The target is the bacterial transcriptional regulator MntR.

Target sequence: MEEKLSKSLEDYLEAILIIKKQKGEVRVKDLMSFFNYKVSSVNQAIKQLKAKELVEHESYGNIKLTEKGKNLAKQVYKKHTLLVEFLSSILQIEQNIAERDACSFEHFIHEETYRKFKKMVKFFNKNTECLKLLQKIIGEEK

Starting antibody Fv, with its heavy (HC) and light (LC) chains each numbered sequentially: VH: EVQLQQSGPVLVKPGASVKISCKASGYTSPYPYMHWVRQSNGKSLEWIGRIDEILGDTSYKHNFKDKASLTVDKSSSTAYMELHSLTSEDSAVYYCARLQFDYWGQGTTLTVSS VL: QAVVTQESALTTSPGETVTLTCRSSTGAVAGGPQVNWVQEKPDHLFTGLIAGRSYRVPGVPARFSGSLIGDKAALTITGAQTEDEAIYFCALRYGTDYVFGGGTKLTVL

Nothing here is measured in a lab: structures and binding effects alike are computational predictions.

What would you expect from HC p.Thr28Asn, p.Ser29Asp, p.Ile54Tyr and p.Leu55Met? HC Thr28 rests on the target's Ile19 and Phe34, and HC Ser29 hydrogen-bonds to Gln22 (residues without a chain label are always the target's). HC Ile54 packs against Leu17, Ile18, Lys21 and Tyr77, and HC Leu55 against Tyr77 and Lys78.

Expect far weaker predicted binding, with no reliable pose. Tyrosine may be too bulky for that largely greasy patch, though any of the mutations could be responsible.

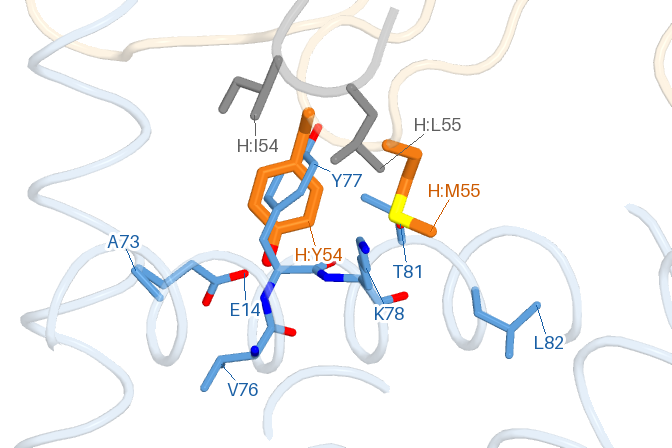
HC p.Ile54Tyr and p.Leu55Met are laid onto the earlier pose near Tyr77, Lys78 and Thr81, with old side chains gray, new ones orange and target residues blue. Throughout, dashed lines are the polar contacts of just the one model drawn; the text counts only contacts that most of the models share.

Is HC p.Ile54Glu with LC p.Arg93Thr and p.Gly95Ala an upgrade? HC Ile54 occupies the Leu17/Ile18 patch, LC Arg93 forms a salt bridge with Glu85, and the LC Gly95 backbone bonds to Ser89.

No, it's a large predicted downgrade, and the pose is uncertain. Putting a charge among hydrophobic side chains and removing a salt bridge are both plausible costs.

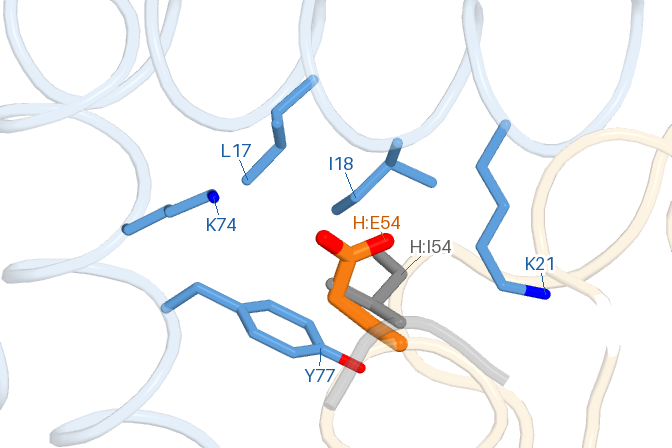
HC p.Ile54Glu is shown with Leu17, Ile18, Lys21 and Tyr77.

Does HC p.Glu53Met with LC p.Thr96Arg gain or lose affinity? HC Glu53 leans on Lys21 and bonds to it through its backbone, while LC Thr96 sits against Asn125.

It loses a great deal of predicted affinity and finds no convincing placement. The long arginine may fit poorly, but the contacts leave the cause open.

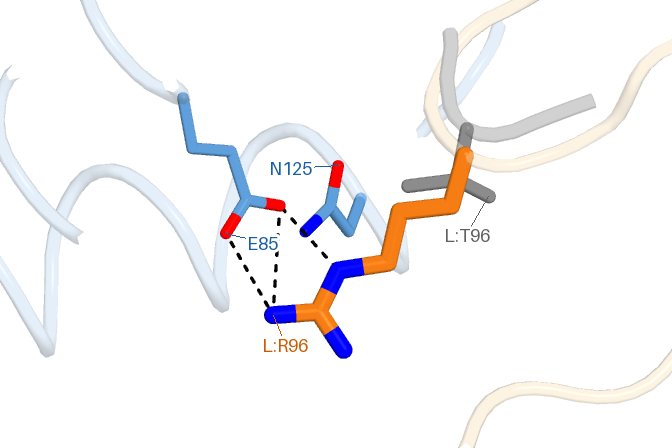
LC p.Thr96Arg is shown with Glu85 and Asn125.

Could you say whether HC p.Ile54Pro with LC p.Pro33Leu and p.Arg53Glu is favorable? Across the interface from HC Ile54 and its hydrophobic patch, LC Pro33 lies on the Gln92–Glu94 loop and LC Arg53 grazes Glu94.

No, it's predicted to be very unfavorable, with no dependable pose. Proline could distort its loop, and the new glutamate could repel Glu94.

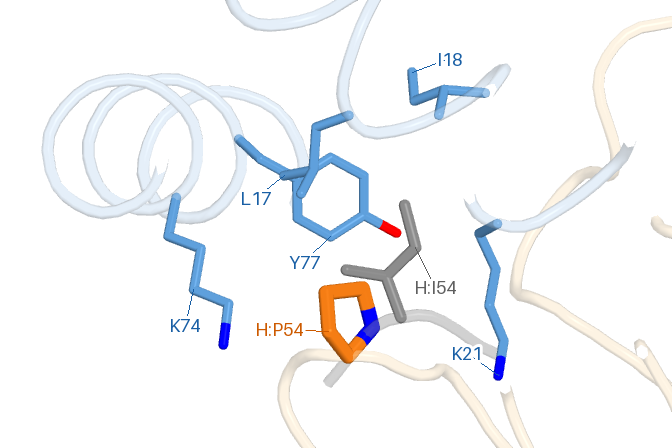
HC p.Ile54Pro is laid onto the earlier pose beside Leu17, Ile18, Lys21 and Tyr77.

Will HC p.Tyr33Leu and p.Ile54Leu with LC p.Ala51Leu and p.Gly95Asp bind worse? HC Tyr33 brushes Thr81 and LC Ala51 brushes Glu94; HC Ile54 holds its patch and LC Gly95 bonds to Ser89.

Yes, far worse in the prediction, and the binder's position is unresolved. Replacing small alanine and glycine with larger residues may crowd the light chain.

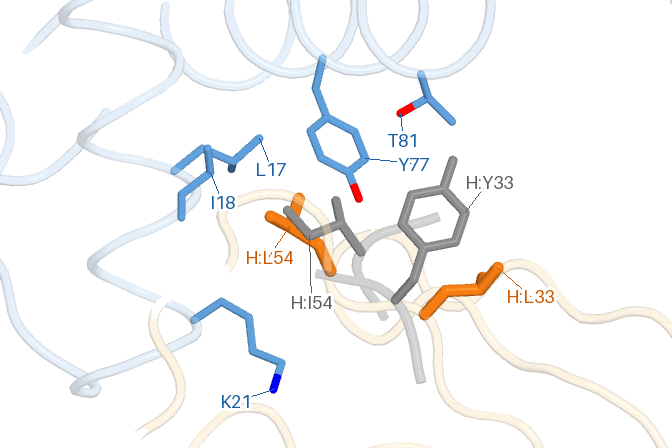
HC p.Ile54Leu and p.Tyr33Leu are shown with Leu17, Ile18, Tyr77 and Thr81.

Do HC p.Tyr27Phe and p.Asp52Tyr with LC p.Gly32Ser sacrifice binding strength? HC Asp52 packs against Tyr77 and hydrogen-bonds to it. HC Tyr27 only skims Gln22, and LC Gly32 skims Gln92 and Glu94.

Yes, much of the predicted strength goes, and no clear pose emerges. Swapping Tyr77's compact hydrogen-bond partner for a large ring is the likeliest suspect.

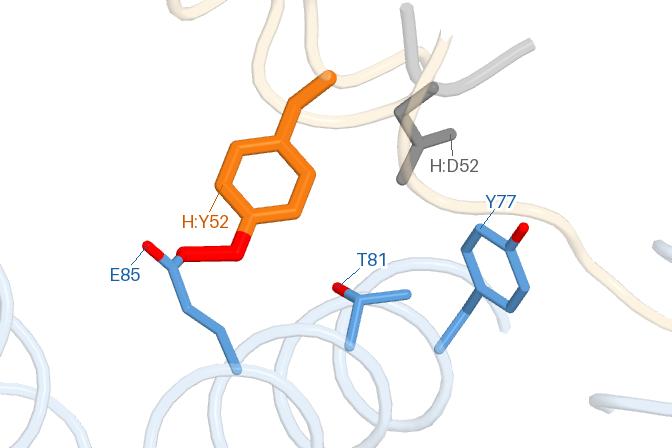
HC p.Asp52Tyr is shown with Tyr77, Thr81 and Glu85.

What should we expect from HC p.Pro30Arg and p.Leu99Gly? Both original residues are marginal: HC Pro30 brushes Ile18 and Phe34, and HC Leu99 brushes Gln95.

Expect stronger predicted binding, so this variant becomes the template. HC Arg30 just reaches Glu99, and HC Gly99 makes no lasting contact. HC Tyr27 settles onto Ile19, Gln22 and Phe34, while HC Thr28 leaves Phe34. The gain may come from a reseated loop or from positive charge near an acidic surface.

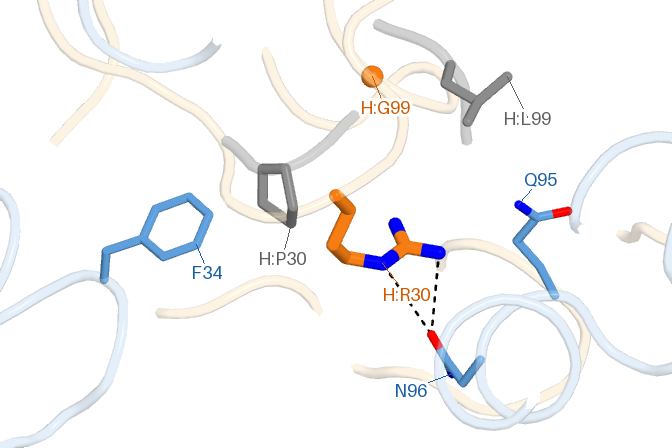
HC p.Pro30Arg and p.Leu99Gly are shown with Phe34, Gln95 and Asn96.

Is HC p.Thr28Ile with LC p.Ser54Thr an upgrade over the template? HC Thr28 now hydrogen-bonds to Gln22 through both backbone and side chain, and LC Ser54 lightly touches Glu94.

No, it's a sideways move in the prediction, and the template stays. HC Ile28 packs on Ile19 and Phe34, but the Gln22 bonds and the HC Tyr27 packing disappear, apparently an even trade. LC Thr54 still only grazes Glu94.

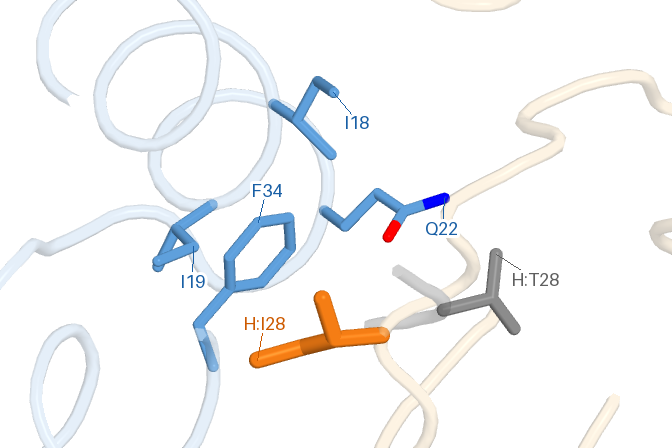
HC p.Thr28Ile is shown with Ile18, Ile19, Gln22 and Phe34.

Does HC p.Tyr33Phe with LC p.Gln34Asn and p.Ser54Thr gain or lose affinity? HC Tyr33 and LC Ser54 make glancing contact with Thr81 and Glu94 respectively, and LC Gln34 bonds to the Ser88 backbone.

It gains predicted affinity and becomes the template. HC Phe33 packs on Thr81, LC Asn34 bonds to the backbone of Ile93 and Gln95, and LC Thr54 bonds to Glu94. Short polar side chains seem to suit this target loop. The same threonine brought no net gain in the previous variant, so it may depend on its partners.

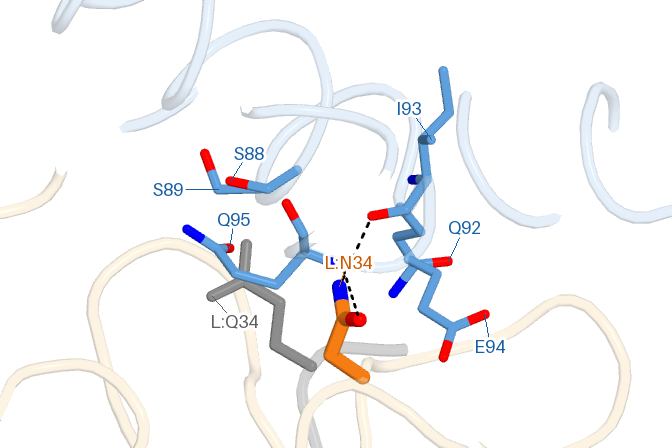
LC p.Gln34Asn is shown with Ser88, Ile93, Glu94 and Gln95.

Could you say whether LC p.Thr54Arg with p.Arg93Asn is a favorable change? LC Thr54 hydrogen-bonds to Glu94, while LC Arg93 pairs with Glu85 and rests on Ser89.

No, it's predicted to be unfavorable, and the template stands. LC Arg54 finds no stable partner, LC Asn93 merely brushes Ser89, and HC Tyr31 loses Val84 and Glu85. Opposite charge alone seems insufficient without the right geometry, and asparagine cannot replace the salt bridge.

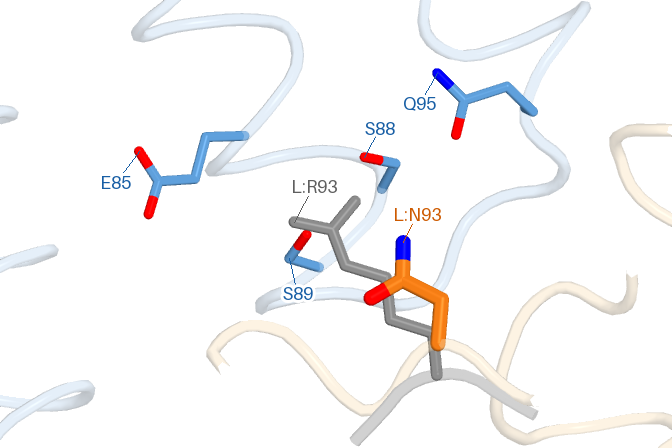
LC p.Arg93Asn is shown with Glu85, Ser88, Ser89 and Gln95.

Will HC p.Pro32Val and p.Ile54Leu with LC p.Gly52Asn bind worse? HC Pro32 packs on Tyr77, HC Ile54 fills its usual patch, and LC Gly52 skims Glu94 and Gln95.

Yes, it's modeled as far worse. HC Leu54 keeps the same neighbors, HC Val32 adds Gln22, and LC Asn52 bonds to Gln95, so the local contacts don't explain the drop. Hydrogen bonds lost from HC Tyr31 to Glu85 and from LC Asn34 to Ile93 may contribute.

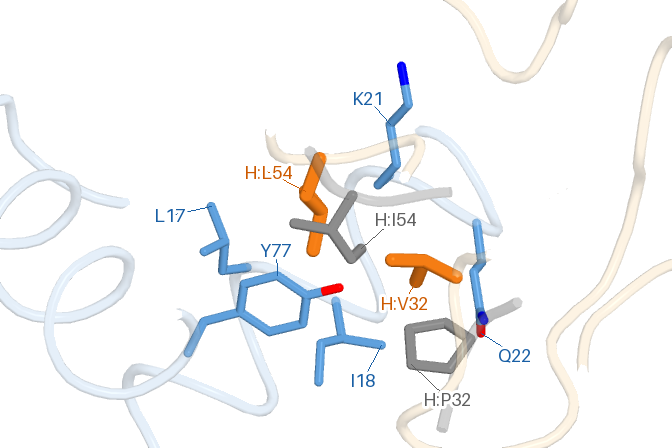
HC p.Ile54Leu and p.Pro32Val are shown with Leu17, Ile18, Gln22 and Tyr77.

Do HC p.Pro32Asn and p.Glu53Leu with LC p.Pro33Arg and p.Thr96Ile sacrifice binding strength? HC Pro32 rests on Tyr77 and LC Thr96 on Asn125. HC Glu53 grazes Lys21 and Gln22, and LC Pro33 grazes Gln92.

No, predicted strength improves, and this is the new template. The new side chains touch the target only lightly, but HC Arg30 gains a salt bridge to Glu14, and HC Ser76 and Ser77 form backbone bonds with Lys21. The benefit looks indirect, perhaps because removing prolines lets the loops resettle.

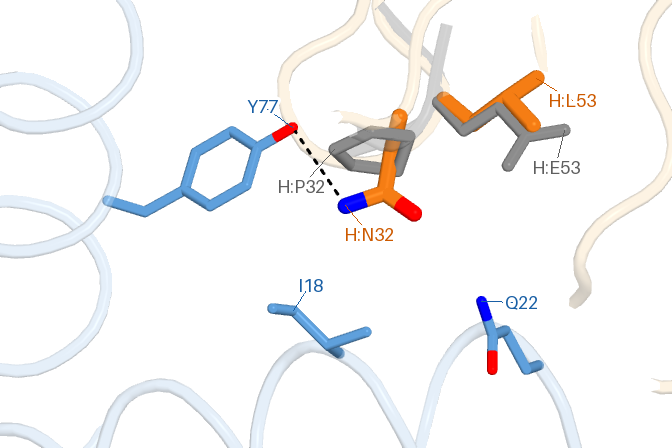
HC p.Pro32Asn and p.Glu53Leu are shown with Ile18, Gln22 and Tyr77.

What would you expect from HC p.Tyr27Glu and p.Ile54Phe with LC p.Gly31Arg? HC Tyr27 packs on Gln22, HC Ile54 still reaches Leu17, and LC Gly31 brushes Gln92 and Gly139.

Expect much weaker predicted binding. HC Phe54 misses Leu17, and HC Glu27 and LC Arg31 make only faint contact. HC Arg30 loses a salt bridge to Asp11, and framework bonds to Lys21 break. The ring may sit too high in the patch, displacing the heavy chain.

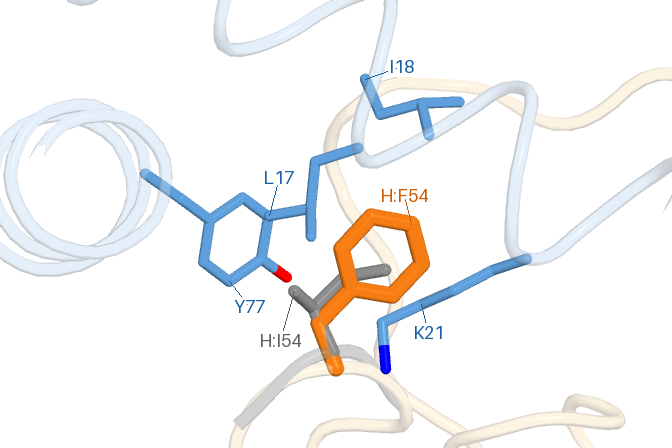
HC p.Ile54Phe is shown with Leu17, Ile18, Lys21 and Tyr77.

Is LC p.Gly31Asn with p.Asn34Tyr and p.Tyr55Thr an upgrade? LC Gly31 skims Gln92 and Gly139, LC Asn34 bonds to the Ile93 and Gln95 backbone, and LC Tyr55 bonds to Glu94 and packs on Asn96.

No, it's a steep predicted downgrade. LC Thr55 bonds to Glu94 and Asn96, and LC Asn31 adds little. LC Tyr34 packs on Gln95 without asparagine's backbone bonds, probably a poor exchange, and HC Tyr31 again loses Val84 and Glu85.

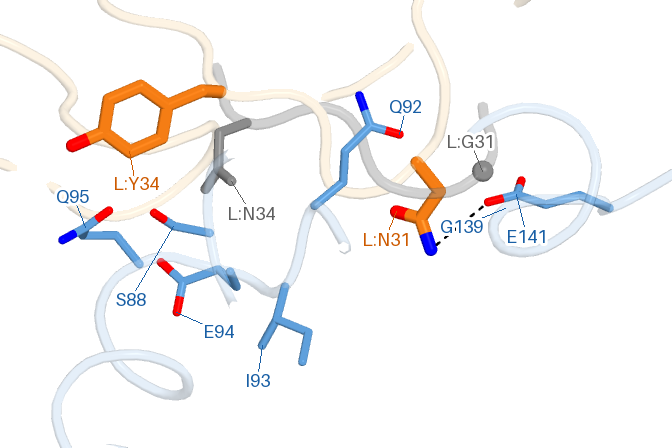
LC p.Asn34Tyr and p.Gly31Asn are shown with Gln92, Ile93, Glu94, Gln95 and Glu141.

The best design carries HC p.Pro30Arg, p.Pro32Asn, p.Tyr33Phe, p.Glu53Leu and p.Leu99Gly, plus LC p.Pro33Arg, p.Gln34Asn, p.Ser54Thr and p.Thr96Ile. It has a confidently modeled interface and is predicted to bind far better than the start.

Final sequence: VH: EVQLQQSGPVLVKPGASVKISCKASGYTSRYNFMHWVRQSNGKSLEWIGRIDLILGDTSYKHNFKDKASLTVDKSSSTAYMELHSLTSEDSAVYYCARGQFDYWGQGTTLTVSS VL: QAVVTQESALTTSPGETVTLTCRSSTGAVAGGRNVNWVQEKPDHLFTGLIAGRTYRVPGVPARFSGSLIGDKAALTITGAQTEDEAIYFCALRYGIDYVFGGGTKLTVL

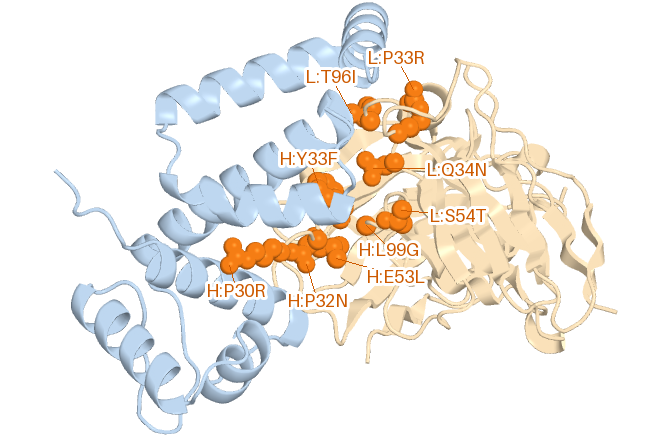
The final complex is shown with the target pale blue, the binder pale orange and side chains that differ from the start as orange spheres.

So what does MntR want? The predictions favor a branched hydrophobic residue, HC Ile54, against Leu17, Ile18, Lys21 and Tyr77, flanked by compact, polar HC Asp52 and greasy HC Leu55. They favor arginines at the acidic sites: HC Arg30 with Asp11, Glu14 and Glu106, and HC Arg50 and LC Arg93 with Glu85. Aromatic HC Tyr31 and Phe33 cover Val84 and Thr81. The Gln92–Gln95 stretch suits short hydrogen-bonding side chains, LC Asn34 and Thr54, with LC Arg53 pairing with Glu94.

They argue against bulky rings at HC 52 or LC 34, against giving up Glu85 contacts, and against replacing HC Ile54, even with leucine. Every variant lacking that isoleucine fares far worse, though mutations always come in groups here, so each single-position rule remains an inference.